# Side-chain swaps in a minibinder against a bacterial ThiamineS protein

The site on this bacterial ThiamineS protein posed a mixed chemical problem: aromatic rings, charged arginines and loops rich in glycine and proline all had to be matched by one helical, 94-residue binder. Every structure and binding effect described here was computed, not measured.

Target sequence: MCEQTKTTVRMFGCLHTYRREQGLEPKVEMTLPAAGCTALELARELELPLEKVEAVFINHLVYPLDHHVSPGDRVAFIPTGVPGPYRLLIGIASGKTQPQTPDSP

Starting binder: SIEERIKALKEMADNLKDDVEYSDLSPKKKKKLIKKIKEDEKEFIKLIKEGKMKEMYEKLIKLLKEIKEELKDDEDVVALLDMMIKSAEELIKQ

Co-folded model of the target and the binder:
Amino acid sequence: MCEQTKTTVRMFGCLHTYRREQGLEPKVEMTLPAAGCTALELARELELPLEKVEAVFINHLVYPLDHHVSPGDRVAFIPTGVPGPYRLLIGIASGKTQPQTPDSP
Amino acid sequence: SIEERIKALKEMADNLKDDVEYSDLSPKKKKKLIKKIKEDEKEFIKLIKEGKMKEMYEKLIKLLKEIKEELKDDEDVVALLDMMIKSAEELIKQ
Repeated sequence: MCEQTKTTVRMFGCLHTYRREQGLEPKVEMTLPAAGCTALELARELELPLEKVEAVFINHLVYPLDHHVSPGDRVAFIPTGVPGPYRLLIGIASGKTQPQTPDSP
Repeated sequence: SIEERIKALKEMADNLKDDVEYSDLSPKKKKKLIKKIKEDEKEFIKLIKEGKMKEMYEKLIKLLKEIKEELKDDEDVVALLDMMIKSAEELIKQ
């Protein structure tokens, strides 16, 4: 099925700013392998500052970075610094909420 | 904490201003919308310091809807704003 379908990638907020400051395209069309990749691998390929990437939209739904991206997907990277409501939504991929601080001896 | 809420709000406002700056809106509309975001940010910080969180979220939802209407042709930004609006609506229920 699709193999030559382009995957589109854009960056929100400060990630867009970062790309412009590096002289890079802020919106990219890419050809992925037929098997796809993770959003994290895609962020690395695009040289995004990973410490500033919170999550990814894939076809307008929010996921953590370990989620799979297929050829033809519409991808948008979401920066850190979004208030707590945003982090509640990222919990779609089961339980990646912030850990409780333990009392360690 | 109040400091963490203000820091998060400022980061959110900065990201919103960046997304408006990179939009296809006219320069005049960009300046107007960015000014609105800056003004509302000051109001939100005031409400946070006063402990009026429900009122702050209600006004934030209004701002997000205004930005969504201005940028309604950009499906990706609309999806982001819808997610933010839904999250704020859920926080009001707390």

The binder initially met the target mainly through helices 1 and 4. Each variant was made by swapping binder residues in the running best and was compared with it.

## Ala79 to Leu and Leu80 to Gly

Swapping Ala79 to Leu and Leu80 to Gly made predicted binding far weaker. In helix 4, Ala79 had rested against target Phe57 and His60, and Leu80 against target Phe12 and Phe57. The variant could not be placed reliably, perhaps because glycine removed a hydrophobic anchor or leucine crowded position 79.

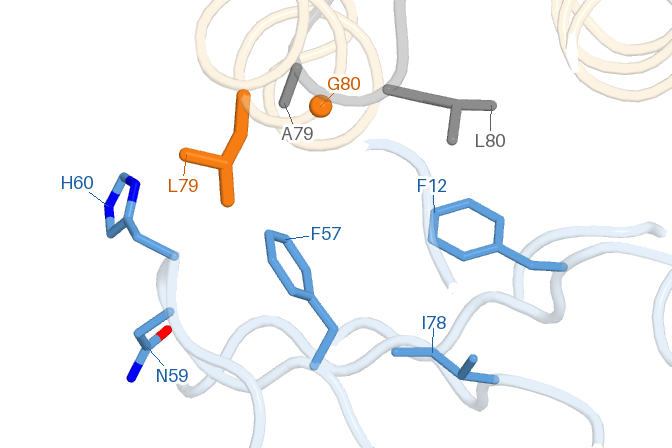
Ala79 to Leu and Leu80 to Gly near target Phe12, Phe57 and His60, with old side chains gray, new ones orange and target residues blue. Throughout, dashed lines are the polar contacts of just the one model drawn; only those that persist from model to model count as bonds in the text.

## Tyr22 to Asn and Val77 to Met

With Tyr22 to Asn and Val77 to Met, predicted affinity was higher, and this became the running best. The binder shifted. In helix 1, Asn22 covered less surface than tyrosine but kept the hydrogen bond to target Thr17 and added one to Arg20. In helix 4, Met77 lay against target Phe12, which valine had only grazed. Either could have helped.

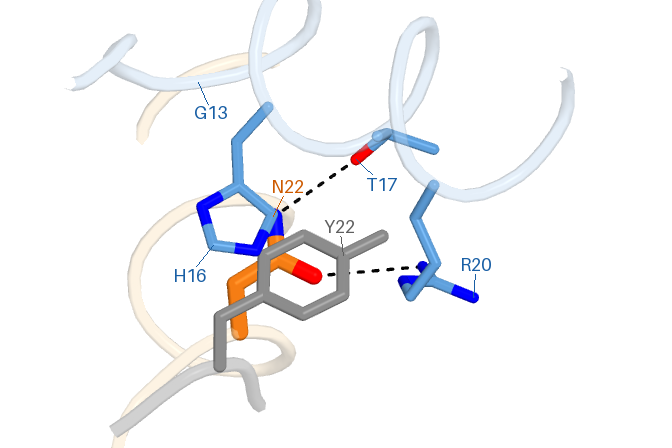
Tyr22 to Asn near target His16, Thr17 and Arg20.

## Glu11 to Lys and Met12 to Ala

Glu11 to Lys and Met12 to Ala, both in helix 1, made the modelled interaction stronger and were carried forward. Like their predecessors, Lys11 hydrogen-bonded to target Thr80 and Ala12 touched target Pro83. Binder Asn15 gained target Val82, while binder Glu75 lost target His60 and Arg74. These contacts did not clearly explain the gain.

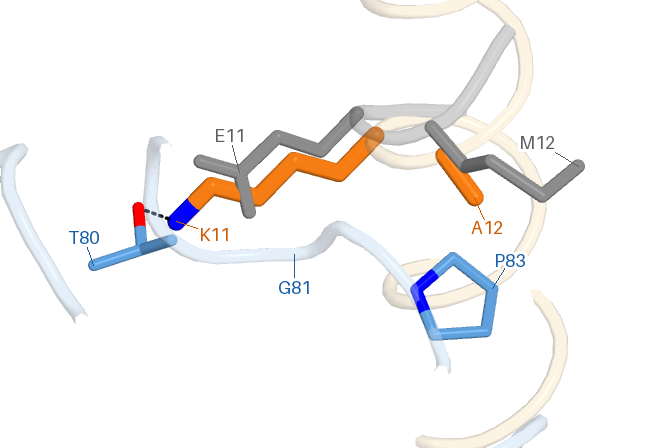
Glu11 to Lys and Met12 to Ala near target Thr80, Gly81 and Pro83.

## Glu75 to Phe and Ala79 to Tyr

After Glu75 to Phe and Ala79 to Tyr in helix 4, predicted affinity was much lower. Phe75 found no lasting partner, its predecessor having only brushed target His60. Tyr79 kept that histidine but lost target Phe57, and the binder moved, suggesting a poor fit for the ring.

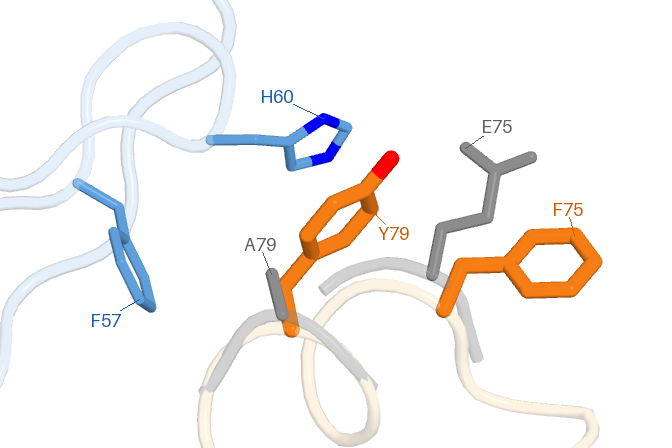
Glu75 to Phe and Ala79 to Tyr near target Phe57 and His60.

## Arg5 to Tyr and Leu80 to Gln

Arg5 to Tyr with Leu80 to Gln left predicted binding far weaker. Neither residue at position 5, in helix 1, engaged the target steadily here. Gln80 still met target Phe12 and Phe57 but lost Ile78, and the binder shifted. A polar amide probably suited this hydrophobic patch poorly.

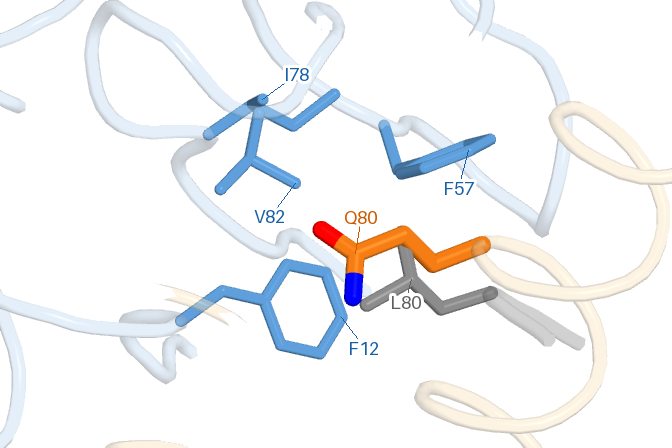
Leu80 to Gln near target Phe12, Phe57 and Ile78.

## Met84 to Gln and Ser87 to His

Swapping Met84 to Gln and Ser87 to His in helix 4 gave stronger predicted binding and a new running best. Gln84 retained target Val82 and Pro83. Serine had scarcely reached target Gly84, whereas His87 lay against both Pro83 and Gly84. The binder also shifted, bringing its Met83 onto target Tyr86. Better coverage of the loop may explain the pair's gain.

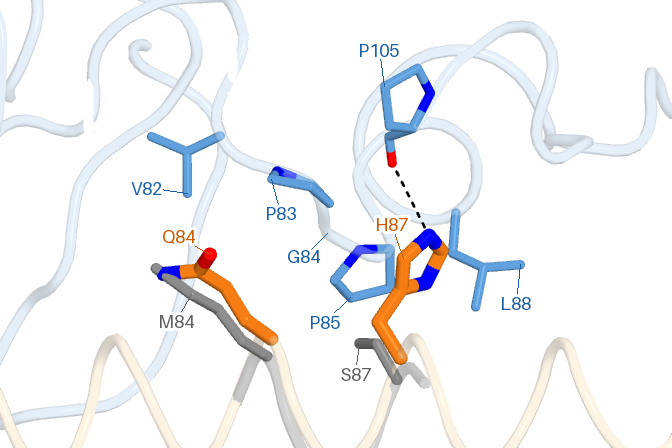
Met84 to Gln and Ser87 to His near target Val82, Pro83 and Gly84.

## Leu9 to Ser and Lys11 to Gln

The variant with Leu9 to Ser and Lys11 to Gln had lower predicted affinity. Gln11 hydrogen-bonded to target Thr80 but no longer packed against it, and binder Met83 lost target Tyr86. Position 9 had no steady partner on the target, though serine might have loosened helix 1.

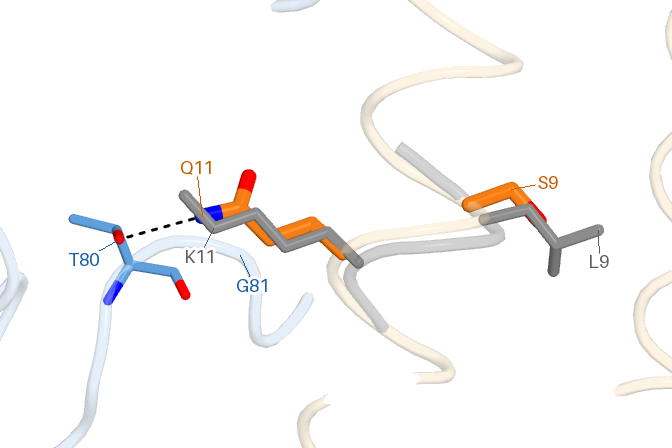
Leu9 to Ser and Lys11 to Gln, with target Thr80 and Gly81.

## Ala8 to Trp and Met83 to Trp

With Ala8 to Trp and Met83 to Trp, the modelled interaction got much weaker. Trp8 reached from helix 1 to target Pro83, a contact alanine no longer held. Trp83, however, kept target Val62 and Tyr86 while losing Phe57, Gly84 and Pro85. A rigid indole probably could not follow this surface as flexible methionine had.

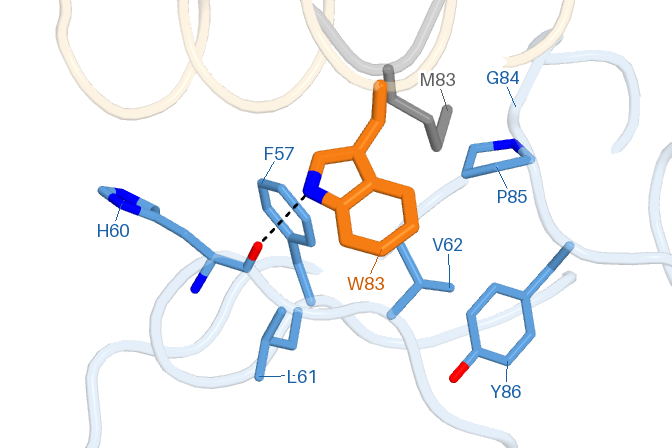
Met83 to Trp near target Phe57, Val62, Pro85 and Tyr86.

## Glu4 to Ala and Asn15 to Asp

Glu4 to Ala and Asn15 to Asp, in helix 1, lowered predicted affinity sharply. Position 4 stayed clear of the target. Asn15 had hydrogen-bonded to the backbone of target Cys14 and Thr80. Aspartate kept only the Cys14 bond and lost target Pro79 and Val82 as the binder moved. Its side chain cannot ordinarily donate a hydrogen bond, a plausible cause.

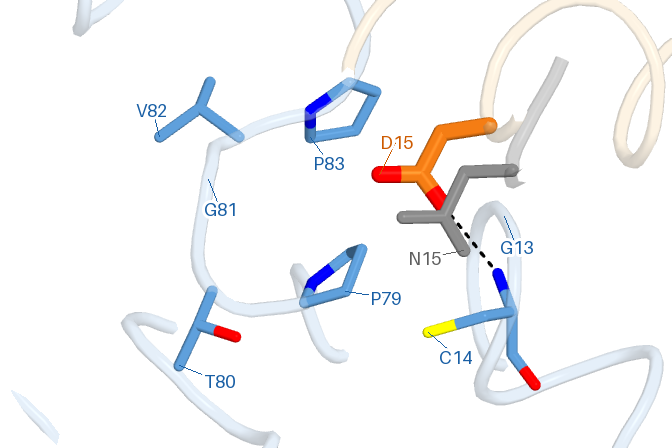
Asn15 to Asp near target Cys14, Pro79, Thr80 and Val82.

## Asn22 to Tyr and Met56 to Lys

Swapping Asn22 to Tyr and Met56 to Lys made predicted binding far weaker, with no dependable placement. Asn22 had hydrogen-bonded to target Thr17 and Arg20, while Met56, in helix 3, had no steady partner there. Since the starting binder accommodated Tyr22, disruption of the binder's own fold by lysine was also possible.

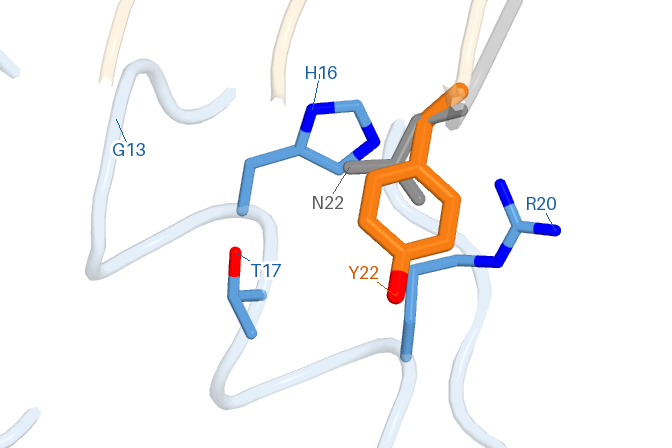
Asn22 to Tyr near target His16, Thr17 and Arg20.

## Glu4 to Leu and Ala79 to Arg

For Glu4 to Leu with Ala79 to Arg, the modelled interaction got weaker. Position 4 again made no lasting contact. Arg79 kept target Phe57 and His60, but binder Asp76 lost its hydrogen bond to that histidine and binder Met83 lost target Val62. The longer side chain may have disturbed its neighbors.

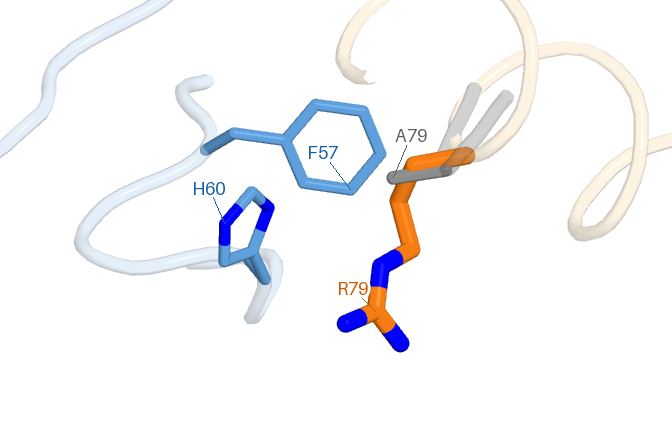
Ala79 to Arg near target Phe57 and His60.

## Arg5 to Glu and Met77 to Leu

Arg5 to Glu and Met77 to Leu gave lower predicted affinity. In the running best, Arg5 now lay against target Pro102 and formed a salt bridge with Asp103. Glutamate lost both, consistent with charge repulsion. Leu77 still touched target Phe12, but binder Met83 lost target Tyr86, so the cause remained uncertain.

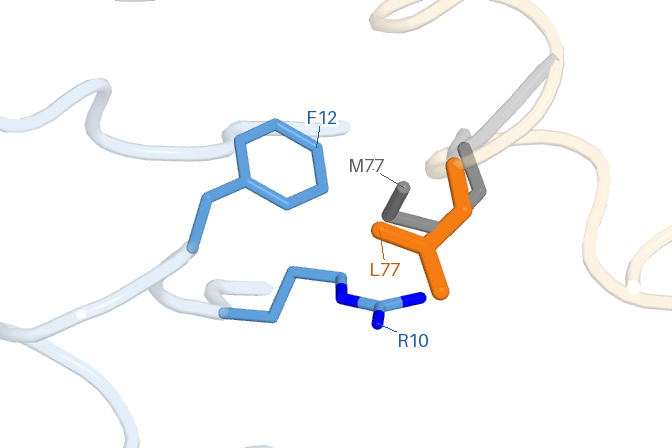
Met77 to Leu near target Arg10 and Phe12.

## Tyr57 to Met and Asp74 to Trp

After Tyr57 to Met and Asp74 to Trp, predicted binding was much weaker, and the complex could not be modelled with confidence. Tyr57, in helix 3, had rested on target Pro102. Asp74, in the loop before helix 4, had formed a salt bridge with target Arg10, which neutral tryptophan could not reproduce.

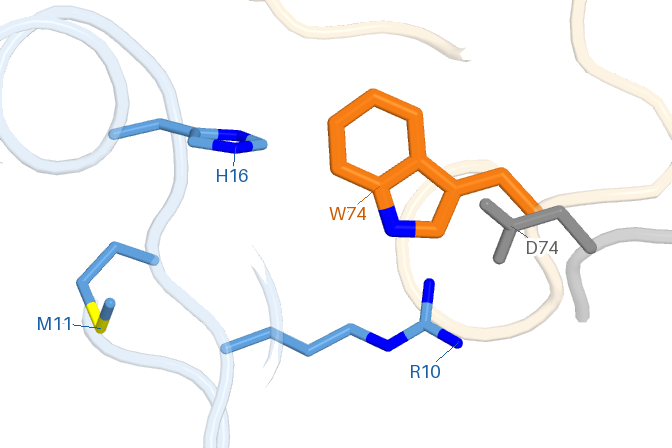
Asp74 to Trp near target Arg10, Met11 and His16.

## Lys11 to Thr and Met83 to Val

Combining Lys11 to Thr with Met83 to Val made the modelled interaction far weaker. The binder shifted, and Thr11 lost target Thr80, keeping only Gly81. Val83 held target Phe57 and Pro85 but not Val62, Gly84 or Tyr86. Both replacements seemed too short, and their branching also tends to disfavor helices.

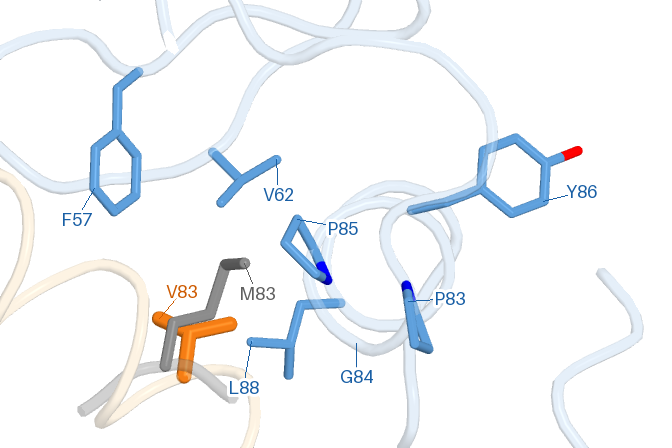
Met83 to Val near target Phe57, Val62, Pro85 and Tyr86.

## Asp74 to Glu and Asp76 to Asn

With Asp74 to Glu and Asp76 to Asn, predicted affinity was far lower and no trustworthy arrangement emerged. Both aspartates had paired with target Arg10, and Asp76, in helix 4, had also formed a salt bridge with target Arg74 and a hydrogen bond to His60. Losing one charge and repositioning the other may have undone this network.

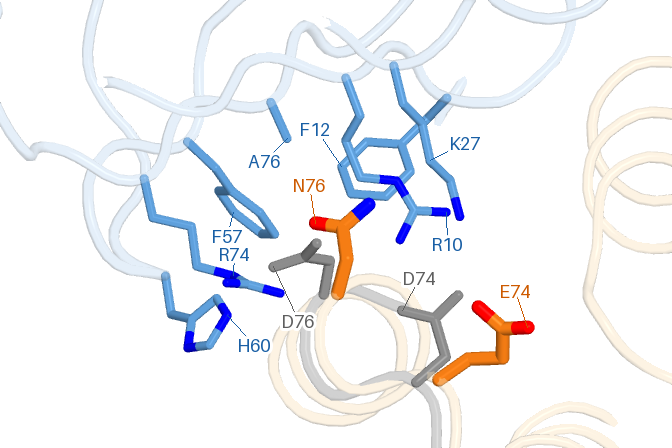
Asp74 to Glu and Asp76 to Asn, overlaid on the earlier design's position, near target Arg10, His60 and Arg74.

## Asp74 to Asn and Gln84 to Gly

Asp74 to Asn and Gln84 to Gly produced much weaker predicted binding. Neutral Asn74 lost target Arg10. Binder Gly84 lost target Val82 and only grazed Pro83, from which binder His87 also withdrew. New contacts elsewhere, including a backbone hydrogen bond between binder Ala12 and target Gly81, apparently did not compensate.

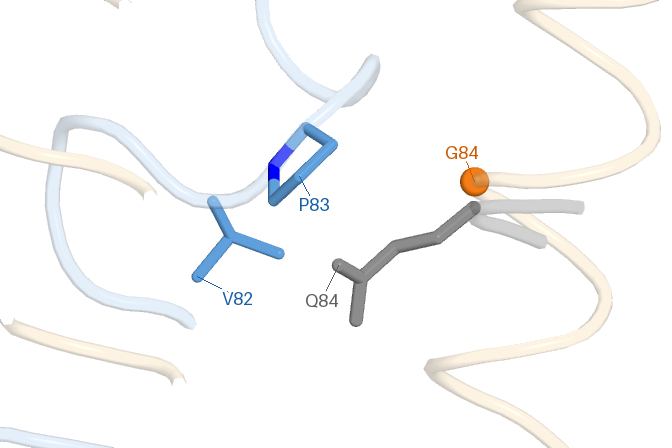
Gln84 to Gly near target Val82 and Pro83.

## The resulting design and what the predictions favored

The overall best carried Tyr22 to Asn, Val77 to Met, Glu11 to Lys, Met12 to Ala, Met84 to Gln and Ser87 to His. Its interface was modelled with confidence, and its predicted binding was far stronger than the starting binder's.

Final binder: SIEERIKALKKAADNLKDDVENSDLSPKKKKKLIKKIKEDEKEFIKLIKEGKMKEMYEKLIKLLKEIKEELKDDEDMVALLDMQIKHAEELIKQ

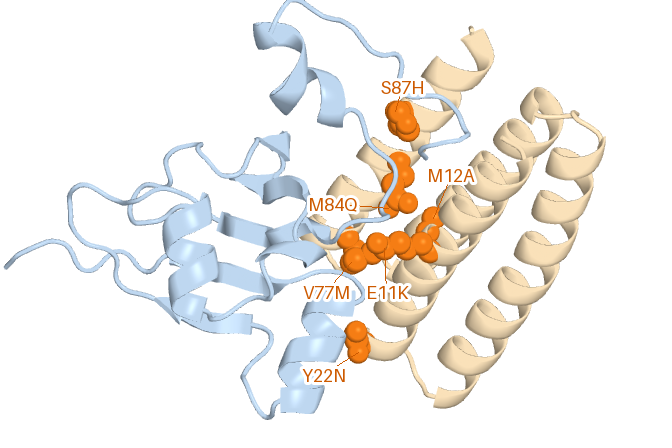
The final complex, with the target pale blue, the binder pale orange and side chains that differ from the start as orange spheres.

Because swaps came in pairs, the preferences at individual positions remained inferences. On helix 4, the predictions favored hydrophobic Met77 and Leu80 against target Phe12, small Ala79 against target Phe57 and His60, and long, flexible Met83 spanning target Phe57, Val62 and Tyr86. Binder Gln84 and His87 covered the target's Pro83 loop, while the carboxylates of binder Asp74 and Asp76 matched its arginine patch.

On helix 1, they favored neutral amides: Asn15 against the target's loop backbone, and Asn22 beside target Thr17 and Arg20. Long Lys11 suited target Thr80, and positive Arg5 suited target Asp103.

The predictions argued against bulk at binder position 79, glycine or a polar group at 80, a rigid ring or short branch at 83, and glycine at 84. They also disfavored negative charge at 5 or 15 and its removal from 74 or 76.